# Mutating a minibinder against a bacterial cupin protein

The target is a bacterial (S)-ureidoglycine aminohydrolase cupin domain-containing protein, or possibly one domain of it.

Target sequence: MKDVYIRKPNDKERRLLESCPIWEHEPAQWDAEYDERCETCLIIEGTAVVSGSDGQTYAFTRGDLVTFRPNMSCVWKVLEKIRKHYLFDMDTDEHSASS

Starting binder sequence: SRAEVRRLVREAGLALDAYVMAKRHPGPLESDIPRWRRDLEVLRRVGSDPGLRALLSERRQERVDRNIKRYEKLIAKAEAKFQ

The predicted pose of the binder on its target:
């Protein structure tokens, strides 16, 4: 089981995530601990690398749909200022963002 | 009004998610404090009104109480750092 899943969104996913809040950050590196909430993101600007406790490194950039596994530990490295829409726990929520 | 109720409930949900992002984000930054205070005020308002609480999912109702305490702690730690 991977810590991070990366693919392209379909049209429905893109529209959904575009209605969600944006998070952004300048280049930086930090350790992150994830709780039980599953985060799905649409990357709209920049590039980052996440190094998971599974021993793998995941790179993603503009246009990618990225899902972070719950309960993972990782190192985030933002290479170019990143902007992403984010949404939590999509599998059981009706139409309210997992917000 | 109904519009205000819908807005407050939506803002409470956003505040709950913003806490998760704050925990995953490097920080605190001094600029986070006013944003976190606004989020805390929304959570307190929704959490103290039984009618507004009832409009949240059962899971979110539980998270509101926890996140009020978490935001209080987050803000206090940040203020101590920047004063």
């Amino acid at each position: 089981m991977k810590d991070v899943y990366i693919r392209k969104p379909n049209d429905k996913e893109r529209r959904l995530l575009e209605s969600c809040p944006i998070w952004e950050h300048e280049p930086a590196q930090w350790d992150a601990e994830y709780d039980e909430r599953c985060e799905t993101c649409l990357i709209i600007e920049g590039t980052a690398v996440v190094s998971g406790s599974d021993g793998q490194t995941y790179a993603f950039t503009r246009g990618d749909l990225v899902t972070f596994r719950p309960n993972m530990s990782c190192v985030w490295k933002v290479l170019e200022k990143i902007r992403k829409h984010y949404l939590f726990d999509m599998d059981t929520d009706e139409h309210s963002a997992s917000s | 009004s109904r519009a205000e109720v819908r807005r407050l409930v939506r803002e409470a949900g956003l505040a709950l998610d913003a806490y998760v992002m704050a925990k995953r984000h490097p920080g605190p930054l001094e600029s986070d404090i006013p944003r976190w205070r606004r989020d805390l005020e929304v959570l307190r308002r929704v959490g103290s009104d039984p009618g507004l609480r009832a409009l949240l999912s059962e899971r979110r109702q539980e998270r509101v109480d926890r996140n009020i305490k978490r935001y209080e702690k987050l803000i206090a730690k940040a203020e101590a750092k920047f004063q």

All structures and binding effects here are computed rather than measured, so they may be mistaken.

## Trial 1

What follows from D17->L/R60->Y, in the binder's first and fourth helices?

Prediction: The pair underperforms the starting design in silico and is dropped. Binder D17 originally rests against target F88, while R60 has no lasting contact. Leucine might seem a good partner for an aromatic ring, but the variant cannot be placed reliably on the target. With no new contacts to inspect, the loss cannot be assigned to either mutation.

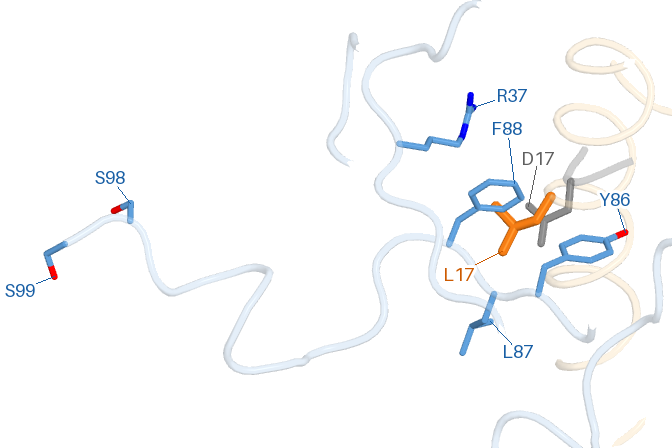
Binder D17->L near target R37, Y86 and F88, with the old side chain in gray, the new one in orange and target residues in blue. Each close-up shows one of several predicted models, with close polar atoms joined by dashes; some don't hold up in repeat predictions, and the text doesn't count them.

## Trial 2

How does the binder fare with V20->D/P26->Y, in helix 1 and the loop after it?

Prediction: It is less likely to bind, by the model, so the starting design stays. Binder V20 lies against target R37 and F88, and P26 against target H25 and W30. The variant's position is uncertain. Aspartate could in principle pair with R37, but burying a charge beside F88 may be costly, and tyrosine gives up proline's restraint on the loop. Either mutation could be responsible.

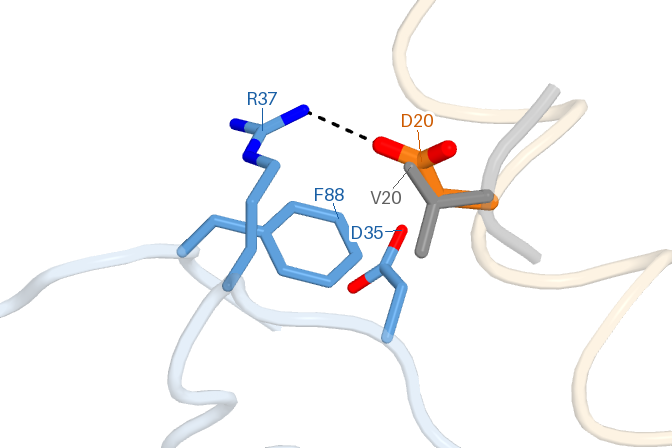
Binder V20->D, shown with target D35, R37 and F88.

## Trial 3

What does G27->N do in that same binder loop?

Prediction: Predicted affinity increases, and N27 is carried forward. Glycine has no steady partner, whereas asparagine touches target H25 and W30 and makes a backbone hydrogen bond to that histidine. The binder also shifts, bringing its M21 against target E39 and taking its P26 away from target H25. The loop's new hold on the two rings probably outweighs the lost contact.

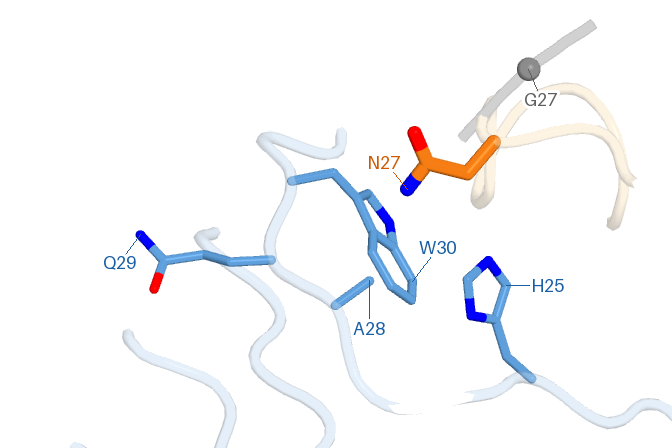
Binder G27->N beside target H25, A28 and W30.

## Trial 4

Does R60->Q, in binder helix 4, make a difference?

Prediction: The mutation is computed to be favorable and joins N27 in the best design so far. Neither arginine nor glutamine keeps a steady contact with the target here. A positive charge is removed, but the contacts do not explain the gain.

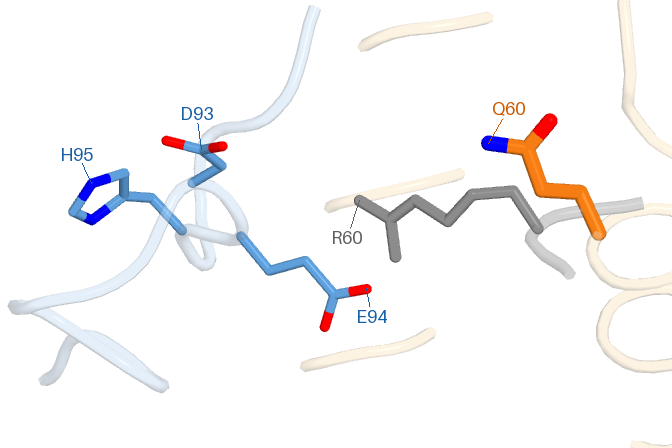
Binder R60->Q, with target D93, E94 and H95.

## Trial 5

What is the effect of R24->P, at the end of binder helix 1?

Prediction: Predicted affinity decreases sharply, and R24 stays. This arginine forms salt bridges with target D35 and E39, leans on Y34, makes a backbone hydrogen bond to W30, and hydrogen-bonds to the backbone of target R37. With proline, no dependable binding arrangement emerges. Proline has neither the charge nor the reach of arginine, and it lacks a backbone NH, so it probably dismantles much of this network.

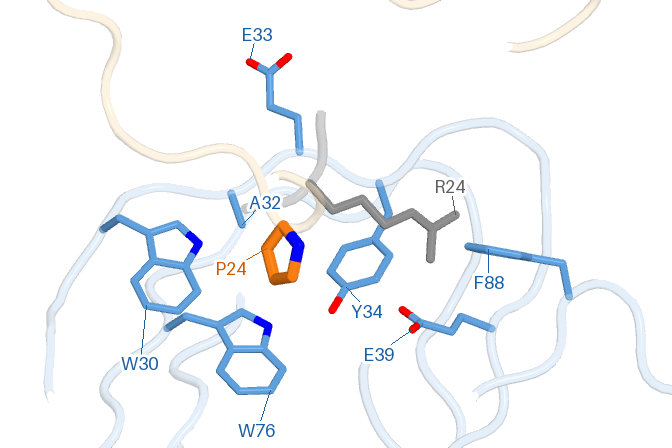
Binder R24->P among target W30, Y34 and E39.

## Trial 6

How does G13->K/R24->E, both in binder helix 1, compare with the best design so far?

Prediction: It underperforms by a wide margin in silico and is discarded. Binder G13 has no regular partner to lose, but R24 pairs with target D35 and E39, which would tend to repel a glutamate. That charge reversal is the likelier cause, although the variant has no trustworthy placement and the lysine may contribute.

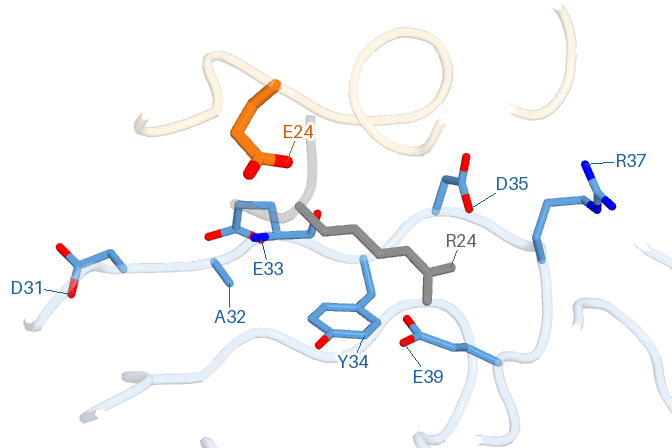
Binder R24->E near target Y34, D35 and E39, with the variant laid onto the earlier design's pose.

## Trial 7

What happens with D17->A/L29->A, in the binder's first helix and the following loop?

Prediction: The pair is computed to be strongly unfavorable, and neither alanine is kept. In the best design so far, binder D17 touches target F88 and also forms a salt bridge with target R37. Alanine preserves only the F88 contact. Binder L29 rests on target H25, a contact that the shorter alanine loses. Both losses are plausible costs, and this trial cannot separate them.

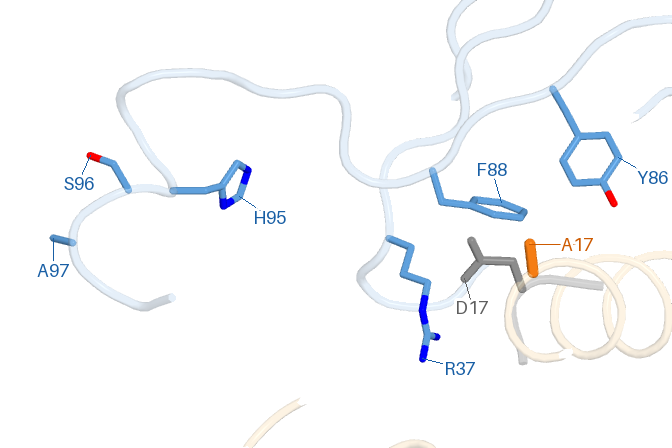
Binder D17->A, with target R37, Y86 and F88.

## Trial 8

What does the single loop mutation L29->K do to the binder?

Prediction: By the model, this variant is less likely to bind, so leucine remains. Lysine trades the contact with target H25 for a hydrogen bond to the backbone of target E24. Such a bond has to compete with water, and it may be worth less than a nonpolar side chain covering the histidine ring.

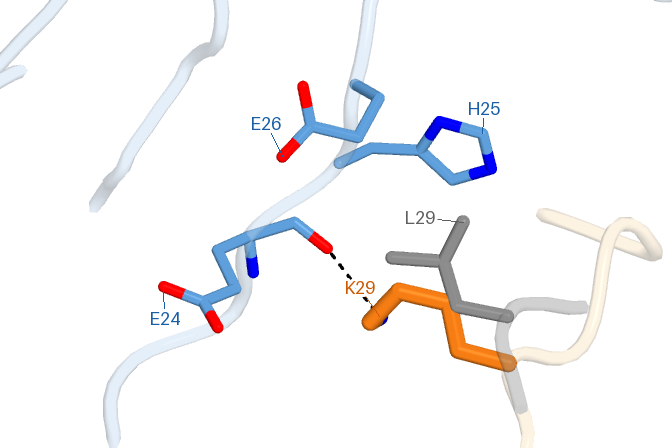
Binder L29->K alongside target E24, H25 and E26.

## Trial 9

How does the binder respond to N27->R in its loop?

Prediction: Predicted affinity decreases, and N27 is retained. Arginine keeps the backbone hydrogen bond to target H25, still touches target H25 and W30, and also reaches A28. The contacts alone therefore do not explain the decline. One possibility is that confining a long, flexible, charged side chain costs more than the added contact returns.

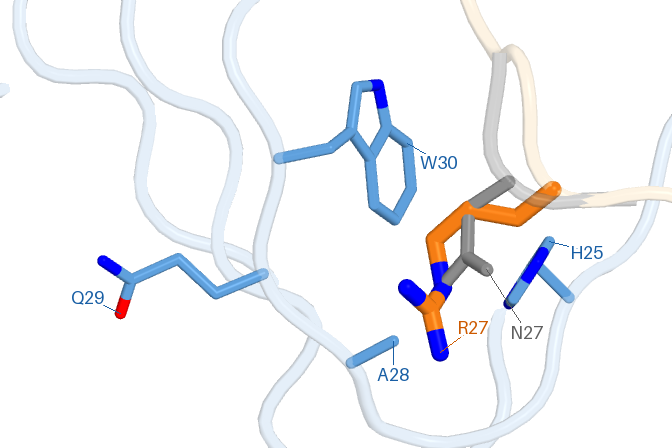
Binder N27->R, shown with target H25, A28 and W30.

## Trial 10

What comes of R24->K, which exchanges one positive residue for another in binder helix 1?

Prediction: The exchange is computed to be highly unfavorable and is not adopted. The model finds no convincing arrangement for the lysine variant. Lysine could still attract target D35 or E39, but its single amine cannot spread hydrogen bonds as arginine's broad, flat guanidinium group does. Engaging both acids and the backbone of target R37 seems to require that shape as well as the charge.

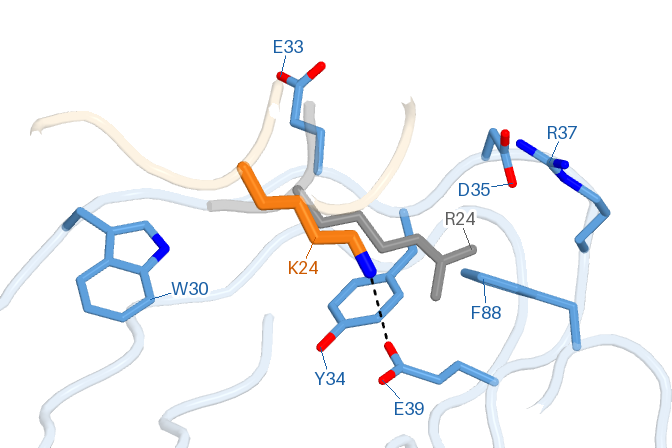
Binder R24->K among target Y34, D35, R37 and E39.

## Trial 11

Where does P26->V/L29->A, both in the binder loop, leave the design?

Prediction: It is far less likely to bind, by the model, and the pair is set aside. Beforehand, binder P26 sits against target W30 and L29 against target H25. Afterward, the complex is too uncertain for contacts to be read. Valine may loosen the loop while alanine shortens its reach. L29->A also features in the large decline of trial 7, which casts suspicion on it without isolating it.

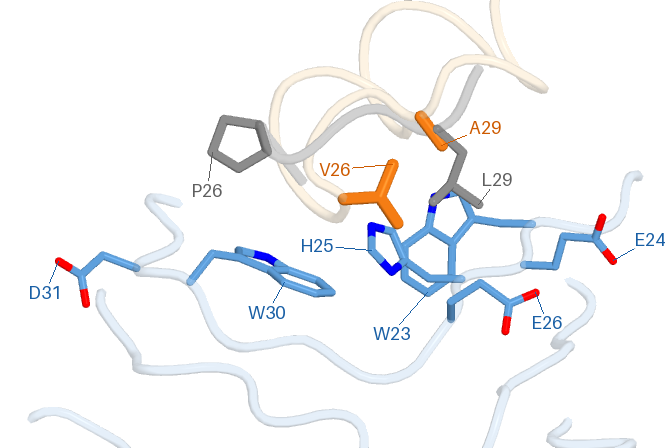
Binder P26->V/L29->A near target H25 and W30, with the variant superimposed on the earlier design's pose.

## Trial 12

What is the result of L29->E in the binder loop?

Prediction: Predicted affinity decreases greatly, so L29 again stays. Glutamate gives up leucine's contact with target H25 and only grazes target E26. Its neighbors change too. Binder N27 loses its backbone hydrogen bond to target H25. Binder H25 loses a hydrogen bond to target W30 and a contact with W76, although it now touches target H25.

Repulsion from target E24 and E26 may unsettle the loop, which would explain why glutamate fares worse than lysine at this position.

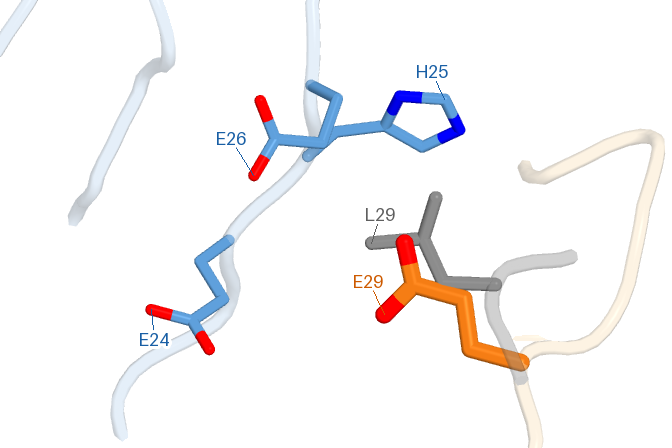
Binder L29->E beside target E24, H25 and E26.

## Trial 13

How does G13->S, within binder helix 1, affect the design?

Prediction: The serine variant underperforms in silico, and glycine is kept. Neither residue has a persistent partner on the target. Elsewhere, binder R24 gains a contact with target F88, but that offers no clear reason for the decline.

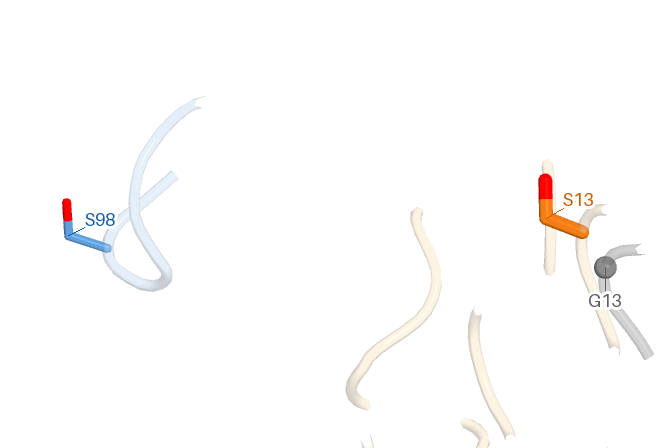
Binder G13->S, shown with target S98.

## Trial 14

What follows from M21->Q/D39->A, in binder helices 1 and 2?

Prediction: The pair outperforms the best design so far in silico, and both mutations are carried forward. Binder M21 lies against target W23, E39, Y86 and F88. Glutamine keeps the W23 and Y86 contacts, gives up F88, and forms hydrogen bonds with target E39 and K84. Its amide can both donate and accept, which appears to suit a site where an acid and a base sit among aromatic rings.

Binder position 39 has no steady target contact before or after. Q21 is thus the more visible explanation, though neither mutation is tested alone. The salt bridge from binder D17 to target R37 disappears, suggesting that it is dispensable in this design.

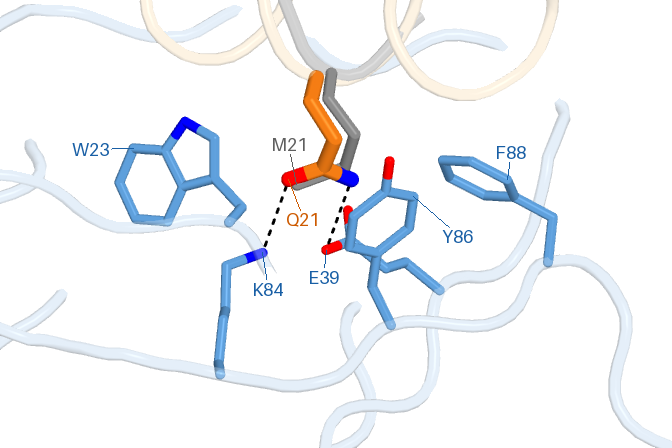
Binder M21->Q among target W23, E39, K84, Y86 and F88.

## Trial 15

What does R24->Y do at the end of binder helix 1?

Prediction: It makes the design much less likely to bind, by the model, and is rejected. Tyrosine could in principle stack with target W30 or Y34, but it cannot replace arginine's salt bridges to target D35 and E39. The variant has no reliable placement, and aromatic bulk appears to be a poor substitute for that polar network.

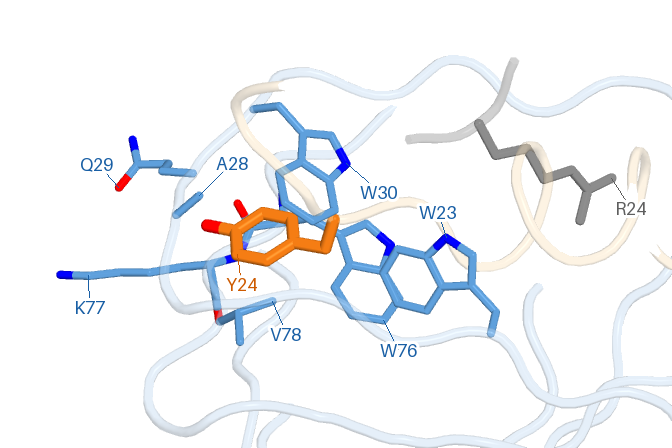
Binder R24->Y with target W23, W30 and W76, the variant laid onto the earlier design's pose.

## Trial 16

How does the binder fare with V20->P/R24->L, both in helix 1?

Prediction: The pair is computed to be very unfavorable and is not kept. Binder V20 normally meets target R37 and F88, while R24 engages target D35 and E39. The model cannot settle where the variant sits. Proline may distort the helix, and leucine offers the acids no polar partner. Their shares are unknown, though the other replacements of R24 suggest that losing it could be enough.

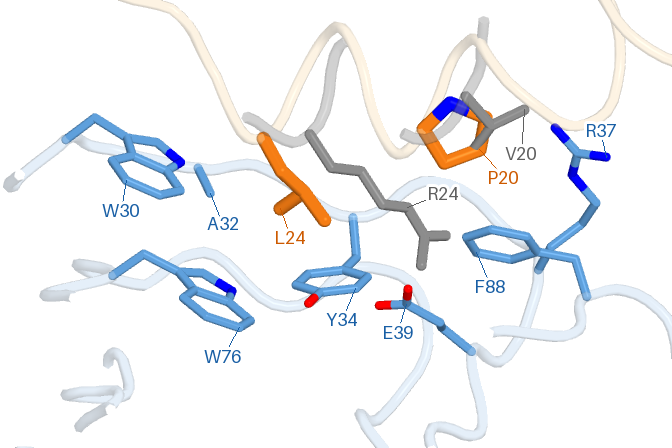
Binder V20->P/R24->L near target Y34, R37, E39 and F88.

## The resulting design

The best design overall comes from trial 14 and carries M21->Q/G27->N/D39->A/R60->Q. It far outperforms the starting design in silico, and its interface is predicted with confidence.

Final binder sequence: SRAEVRRLVREAGLALDAYVQAKRHPNPLESDIPRWRRALEVLRRVGSDPGLRALLSERQQERVDRNIKRYEKLIAKAEAKFQ

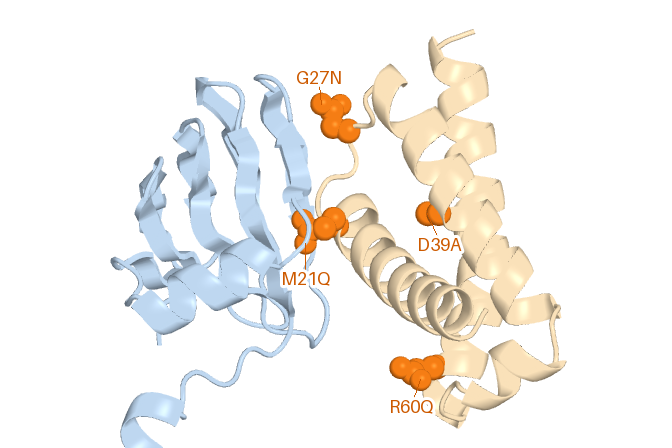
The whole final complex, with the target in pale blue, the binder in pale orange and the side chains that differ from the start as orange spheres.

## What this target wants from a binder

Above all, the predictions favor arginine at binder position 24, where it engages target D35, E39 and the nearby backbone. Every variant that replaces it, even with lysine, suffers a large predicted loss.

Along helix 1, the favored design places L14 against target P21, D17 against F88, and V20 against target R37 and F88. Glutamine at binder position 21 combines contact with target W23 and Y86 with hydrogen bonds to target E39 and K84, although its predicted benefit is seen only together with binder A39.

In the loop, the predictions favor a close fit to the target's rings. Binder H25 meets target W23, W30 and W76, and P26 rests on W30. Asparagine is preferred to glycine or arginine at position 27, and nonpolar leucine at position 29 covers target H25. Outside the steady contacts, binder Q60 is preferred to arginine and G13 to serine, for reasons that remain unclear.

The predictions argue against replacing binder R24 or putting a charge at position 29, especially a negative one. On the weaker evidence of paired mutations, they also discourage aspartate or proline at position 20, alanine at 29, leucine or alanine at 17, and tyrosine or valine at 26.